The target was a GIY-YIG catalytic domain-containing protein from Alcaligenaceae.

Target sequence: MLVTYIYVYKLNNGCYYVGRTTRPHRRYNQHETGKGSAWTRLHGGAVLVECIPKTVKDEDEADAAENIKTLQLMQRYGWQKVRGGWFCGVDEVQTEKNLRHHGVFDLVAFPPPNPRIR

Starting binder sequence: MKESAIIKVKLVEKYKELKSKGLSSYDFAIEFFDFLYEHLFDFFRYFKENFPDGAKRKKRLVSLMAQLINGIRSKDEKKYDKAIKEILKLVLN

Modelled complex:
Amino acid sequence: MLVTYIYVYKLNNGCYYVGRTTRPHRRYNQHETGKGSAWTRLHGGAVLVECIPKTVKDEDEADAAENIKTLQLMQRYGWQKVRGGWFCGVDEVQTEKNLRHHGVFDLVAFPPPNPRIR
Amino acid sequence: MKESAIIKVKLVEKYKELKSKGLSSYDFAIEFFDFLYEHLFDFFRYFKENFPDGAKRKKRLVSLMAQLINGIRSKDEKKYDKAIKEILKLVLN
Repeated sequence: MLVTYIYVYKLNNGCYYVGRTTRPHRRYNQHETGKGSAWTRLHGGAVLVECIPKTVKDEDEADAAENIKTLQLMQRYGWQKVRGGWFCGVDEVQTEKNLRHHGVFDLVAFPPPNPRIR
Repeated sequence: MKESAIIKVKLVEKYKELKSKGLSSYDFAIEFFDFLYEHLFDFFRYFKENFPDGAKRKKRLVSLMAQLINGIRSKDEKKYDKAIKEILKLVLN
């Protein structure tokens, strides 16, 4: 059993980045916080808003937790505004193709709801 | 039983747990949706490994989950209750 942390950065322009780390206390090390991601650099203004421990069996379950969190935020805030996990590339056309490839686009393709509603 | 089929057992157990809480139909739908989402890839694996039409079942689940959240957001009880019933039918049969 492993412990991994699923973290969320809020960026400028209502954008978000989701990642994972085994070292959550290294948030002041920008190489470990997702601030080095192309998405995070593109939008800037990164503020850590969530960091949740997950006990997982292996790296595959850690990837699943990261991907589920990414999809949850995509549904809440708009898939165009969120990156992470399998969906970490900046390009919107390629991100849509990835969402369709994984069979999840229809779940996150809806217009974003009022942020106070699931 | 394949490890991927454990999610079927977990779904039945979760349904019973949520029913025992005395939740409104609306709150039940929210917690049921959250469970489905948390285990999304477990359901995908279950369909892939246990059904010759697994790809079709995966597509159906995603469509039904979209209907479920739409019903929740619009507070349309008929819509989210129907989606829950169809999801249960899809997974358990």

All structures and outcomes below are a model's predictions, plausible but never measured.

## Trial 1

Per the model, the binder mutations F41->K/I69->M/R73->Y probably lowered affinity sharply, and no reliable binding pose emerged. F41, on the binder's second helix, had lain against target A64, N67, I68, L71 and W86. On the third helix, R73 had hydrogen-bonded to the backbone of target Q75 and R118, while I69 was marginal. Putting a charge into the largely nonpolar site around F41 was a plausible cause. The starting design remained the incumbent.

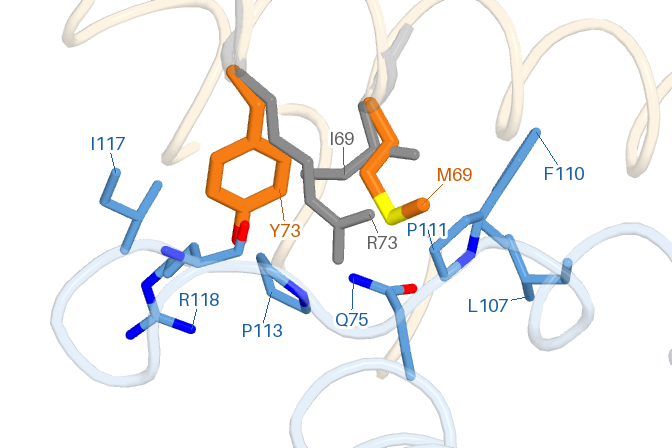
R73->Y and I69->M overlaid on the earlier pose near target Q75, F110 and R118, with old side chains gray, new ones orange and target residues blue. Only one of the repeated predictions is pictured each time, with dashes for its possible hydrogen bonds; the discussion ignores those that don't recur across predictions.

## Trial 2

The set Y37->F/F44->Q/A66->I ranked below the incumbent in the predictions. Lacking a hydroxyl, F37 lost the hydrogen bond to the backbone of target L71, and polar Q44 gave up the contact with target V104. I66 reached target D106 and L107, but binder K58 lost its bond to the backbone of target H102.

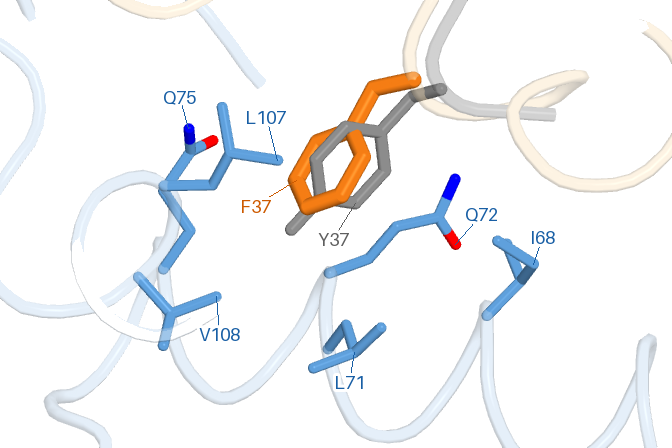
Y37->F beside target L71, Q72 and Q75.

## Trial 3

The binder bearing E38->A/F44->W was predicted to underperform the incumbent. Position 38 only grazed the target either way, and W44 still met target V104. However, binder F33, L40 and K58 lost their contacts with target Q75, I68 and H102, respectively, suggesting that the larger ring may have shifted the binder.

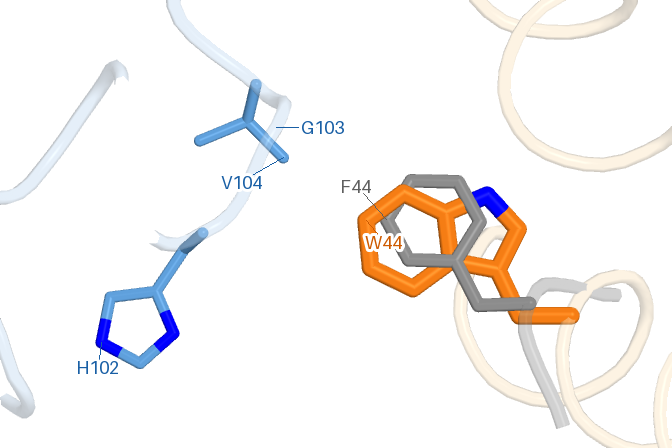
F44->W beside target H102, G103 and V104.

## Trial 4

Introduced into the incumbent, D34->E/E38->Y/R73->Q produced a large loss in predicted binding. D34 had formed a salt bridge with target R118, which E34, equally charged but longer, failed to keep. Q73 traded arginine's backbone hydrogen bonds for contact with target N114, and Y38 merely brushed target I68. Losing both links to R118 probably contributed.

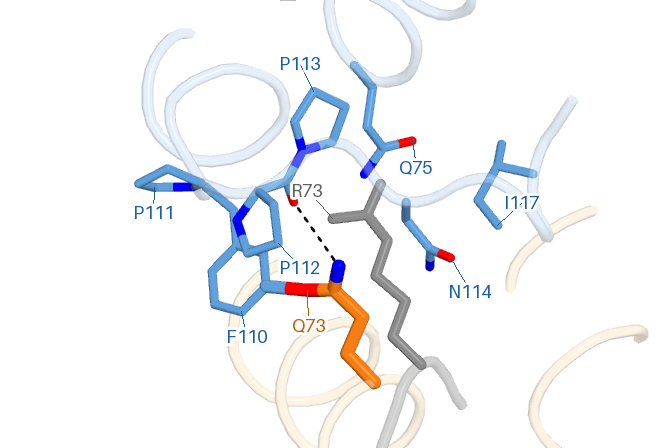
R73->Q near target Q75, F110 and N114.

## Trial 5

In the model, F44->L/R73->V seemed to hurt binding badly and left the pose uncertain. Leucine shrank the side chain facing target V104, and valine could not reproduce arginine's hydrogen bonds to the target backbone. Their separate costs were unknown.

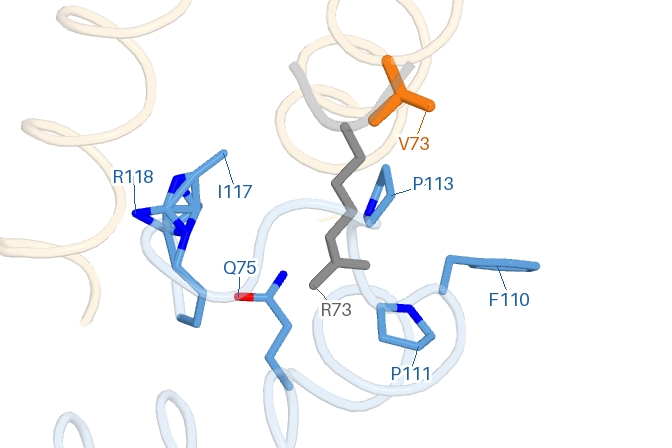
R73->V near target Q75, F110 and R118.

## Trial 6

According to the model, Y37->L/R73->Y/Y80->R probably boosted affinity, and this variant became the incumbent. Y73 hydrogen-bonded to target Q75 and rested against target F110 and N114, a mixed surface suited to a ring with a polar tip. L37 kept only the contact with target Q72, and position 80, on the fourth helix, had no lasting contact before or after. Binder A66 also settled against target D106. Since Y73 had been present in trial 1, its companions there now looked the likelier culprits.

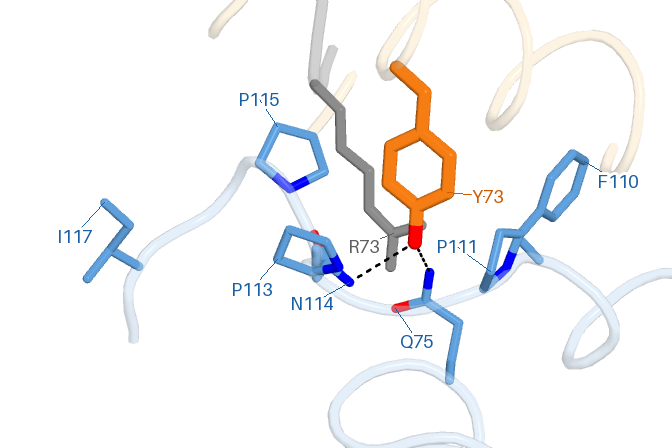
R73->Y beside target Q75, F110 and N114.

## Trial 7

The pair Y26->R/I69->E fell short of the incumbent in computed binding. R26 gained a hydrogen bond to the backbone of target R118. E69 bonded to target Q75, replacing isoleucine's packing against Q75 and F110, while binder Y73 lost its own bond to Q75. The glutamate may have competed with the tyrosine for that partner.

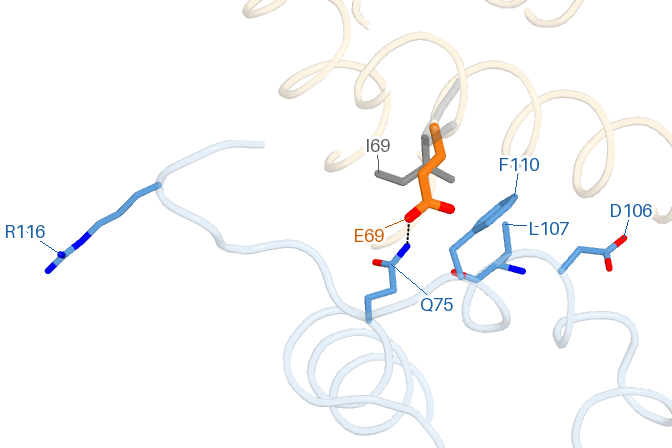
I69->E near target Q75, L107 and F110.

## Trial 8

The binder bearing F33->M/L37->M/M65->Y was predicted to perform much like the incumbent, which was retained. Flexible M37 spread across target I68, L71, Q72, Q75 and L107, while position 33 moved from target Q75 to R116. Y65 kept the contact with L107 and hydrogen-bonded to Q75, but binder Y73 again lost that bond. Gains and losses apparently cancelled.

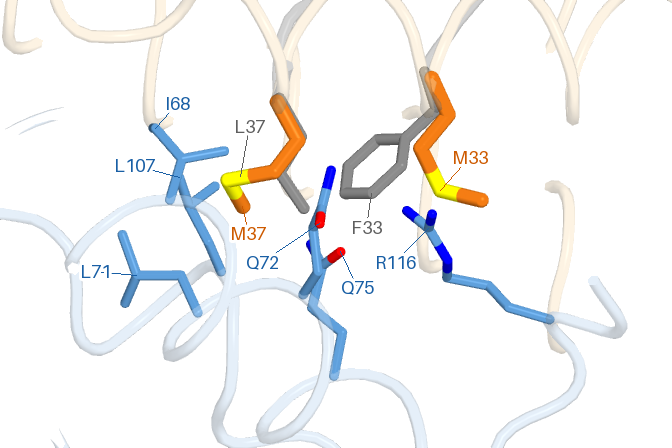
L37->M and F33->M near target L71, Q72, Q75 and R116.

## Trial 9

Placed in the incumbent, E38->L/F44->M produced a loss in modelled binding. In this design E38 had hydrogen-bonded to target Q72, which leucine's side chain could not do. M44 only skimmed target V104, where phenylalanine had packed. Either loss could have explained the result.

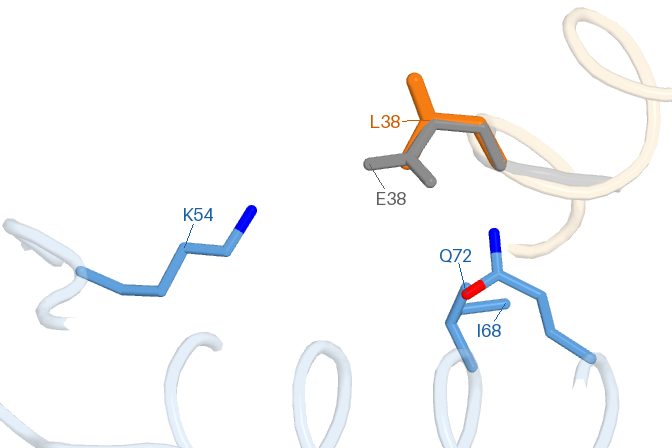
E38->L near target K54, I68 and Q72.

## Trial 10

V62->Y/Y73->W seemed to hurt predicted binding severely. W73 lay against target F110 and P111 but made no hydrogen bond to Q75. Y62 bonded to the backbone of target H102 and covered G103, V104 and L107, while binder L40 and F44 lost hold of L107 and V104. The bulkier residue at 62 may have displaced them.

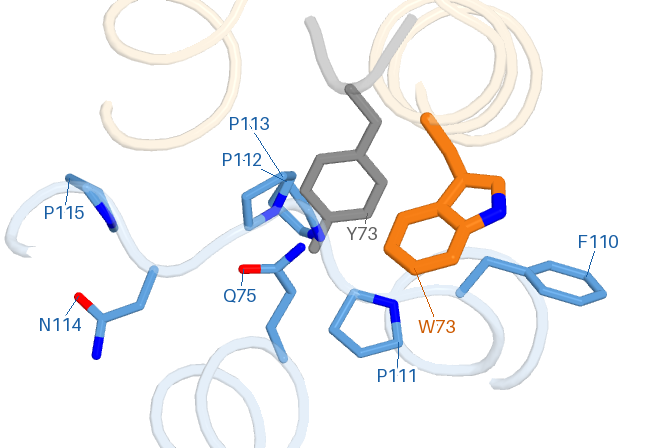
Y73->W beside target Q75, F110 and P111.

## Trial 11

Per the model, L37->Y/I69->L probably weakened affinity greatly. The restored Y37 regained its bond to the backbone of target L71 and its packing on L71 and L107. However, L69 and Y73 both lost target F110, and binder F33 and A66 lost target Q75 and D106. A richer local fit at 37 had coincided with a poorer fit elsewhere.

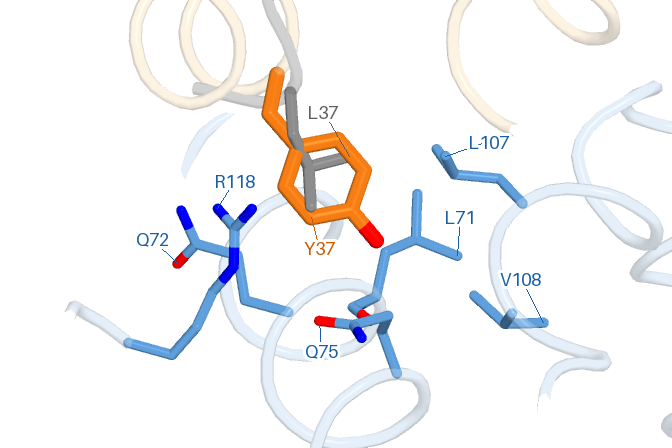
L37->Y beside target L71, Q72 and L107.

## Trial 12

The set I30->M/A66->L/N70->A placed behind the incumbent in the model. M30 made firmer contact with target R116, and A70 still touched target F110. L66 left target D106 for F110, perhaps because the site beside D106 preferred a small residue, but the contacts offered no clear explanation.

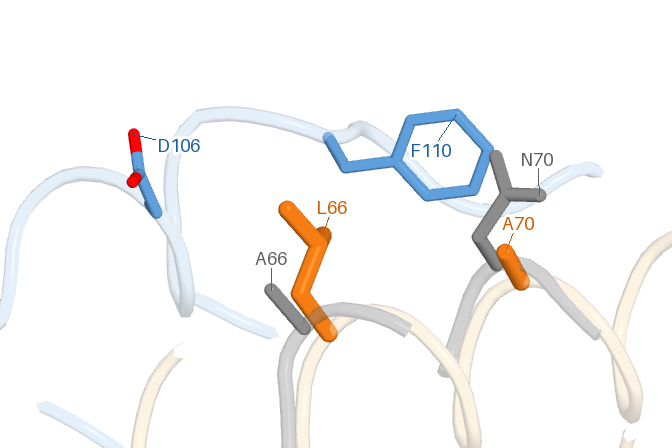
A66->L and N70->A beside target D106 and F110.

## Trial 13

The binder bearing L40->Y/F41->S/Y73->L was predicted to fall far below the incumbent and could not be placed reliably. Serine removed the ring that had covered target A64, N67, I68 and W86, leucine at 73 could not bond to target Q75, and Y40 added bulk beside target L107. As in trial 1, loss of the ring at 41 accompanied loss of the pose.

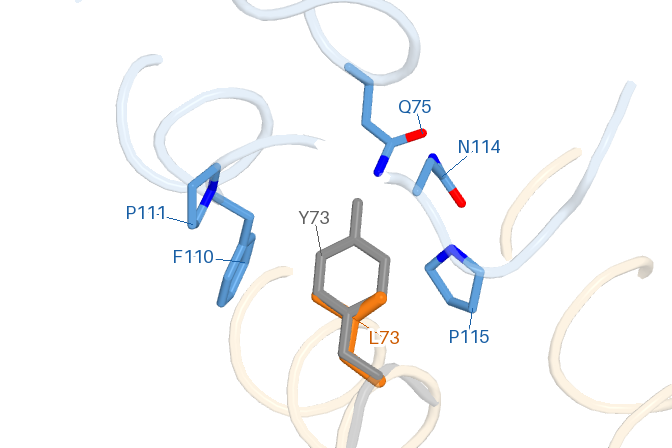
Y73->L overlaid on the earlier pose near target Q75, F110 and N114.

## Trial 14

Introduced into the incumbent, V62->L/Y73->Q produced little net change in predicted binding and was not kept. Q73 left target Q75 and F110 but hydrogen-bonded to the backbone of P111, which may have compensated. L62 moved from target L107 to G103, and binder L40 and F44 lost their contacts, as they had with Y62. Glutamine was thus tolerable at 73 in this setting, hinting that it alone had not caused the loss in trial 4.

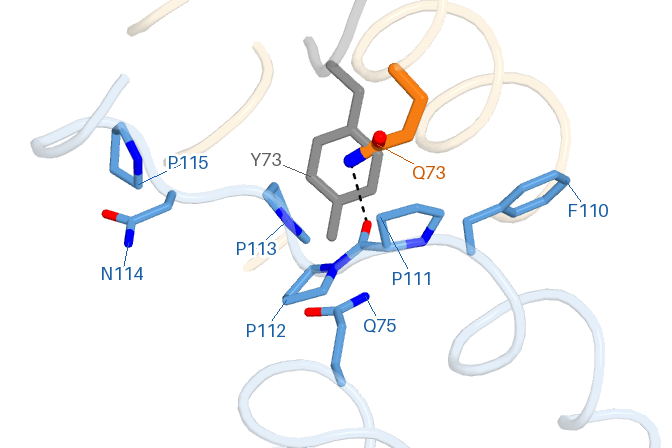
Y73->Q near target Q75, F110 and P111.

## Trial 15

E3->N/F41->Y appeared to impair computed binding. Neutral N3, on the first helix, gave up the salt bridge to target K57. Y41 stayed against target A64, N67 and I68 but lost W86, and binder F44 slipped from target V104. The added hydroxyl may have fitted poorly, although the lost charge could also have been responsible.

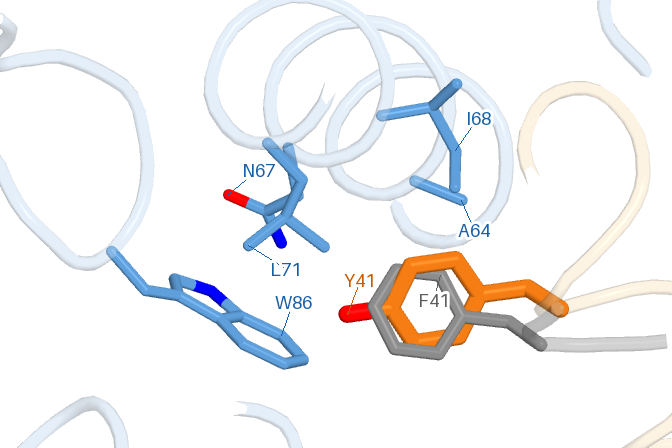
F41->Y beside target A64, N67, I68 and W86.

## Trial 16

By the model's estimate, E3->Y/E38->W/Y73->T probably cut affinity steeply, and no dependable pose was found. The mutations removed the side chains that had made polar links to target K57, Q72 and Q75. Threonine was also probably too short to replace the tyrosine ring against target F110.

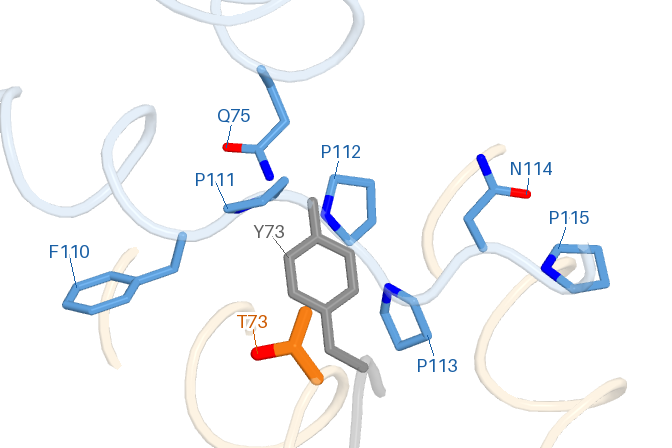
Y73->T near target Q75, F110 and N114.

## Trial 17

The pair L37->Y/A66->N trailed the incumbent by a wide predicted margin. Y37 again bonded to the backbone of target L71 and packed broadly, while N66 only grazed target D106 and F110. As in trial 11, binder F33 lost target Q75 and Y73 lost target F110, and this time the Y73 bond to Q75 went too. The repetition suggested that tyrosine at 37 interfered with the placement of Y73.

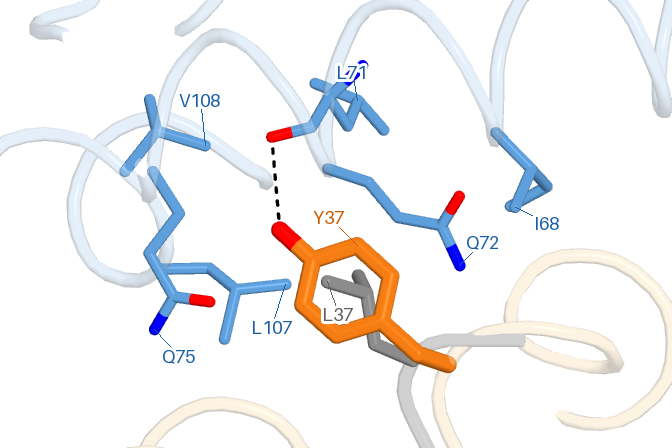
L37->Y beside target L71, Q72, Q75 and L107.

## Trial 18

The binder bearing Y15->F/N70->R was predicted to outperform the incumbent and replaced it. Position 15, on the first helix, had no stable target contact in either form. R70 lay against target F110, as asparagine had, and Y73 moved from target N114 onto P111 and P112. Arginine can stack well on an aromatic ring, as tyrosine can on proline, though an indirect effect of F15 could not be excluded.

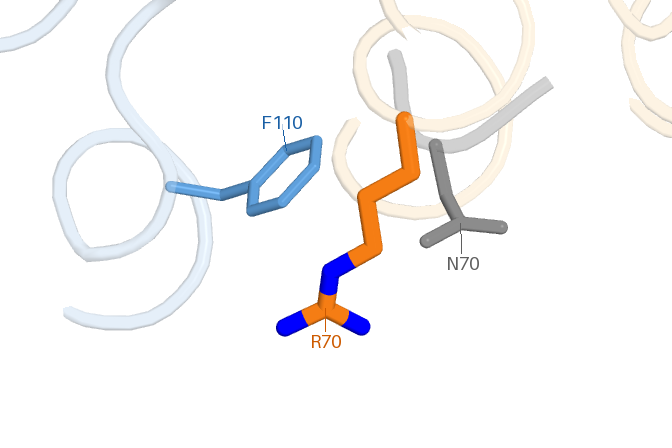
N70->R beside target F110.

## The final design

The best design overall carried Y15->F/Y37->L/N70->R/R73->Y/Y80->R, from trials 6 and 18. Its predicted binding was far better than that of the start, and its interface was modelled with confidence.

Final binder sequence: MKESAIIKVKLVEKFKELKSKGLSSYDFAIEFFDFLLEHLFDFFRYFKENFPDGAKRKKRLVSLMAQLIRGIYSKDEKKRDKAIKEILKLVLN

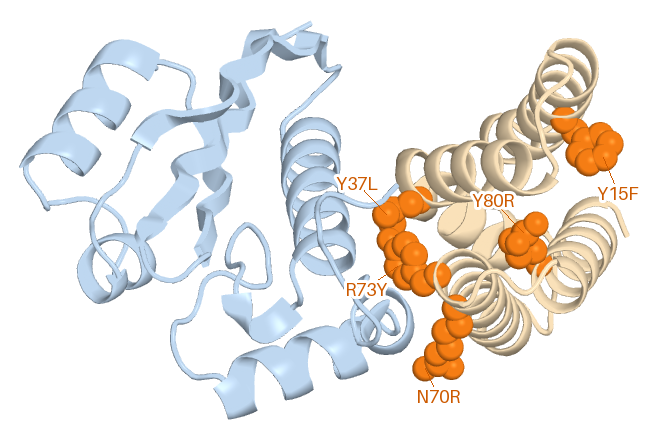
The final complex, with the target pale blue, the binder pale orange and the side chains that differ from the start as orange spheres.

Although no mutation was tested alone, the predictions favored a nonpolar core on the binder's second and third helices: F41 against target A64, N67, I68 and W86, F44 against target V104, and L40, V62 and M65 around target L107. They also favored polar links around it, from binder D34 to target R118, E38 to target Q72, and K58 to the backbone of target H102.

Target Q75 and the loop from F110 to P112 were best served by Y73, offering both a ring and a hydrogen bond, with I69 and R70 alongside. Position 37 suited leucine, or possibly methionine, and position 66 a small alanine.

The predictions argued against replacing either phenylalanine at 41 or 44, adding bulk at 66, putting a large ring at 62, using a short or purely nonpolar side chain at 73, and pairing Y37 with Y73. They gave little reward to new contacts that came at the expense of established ones.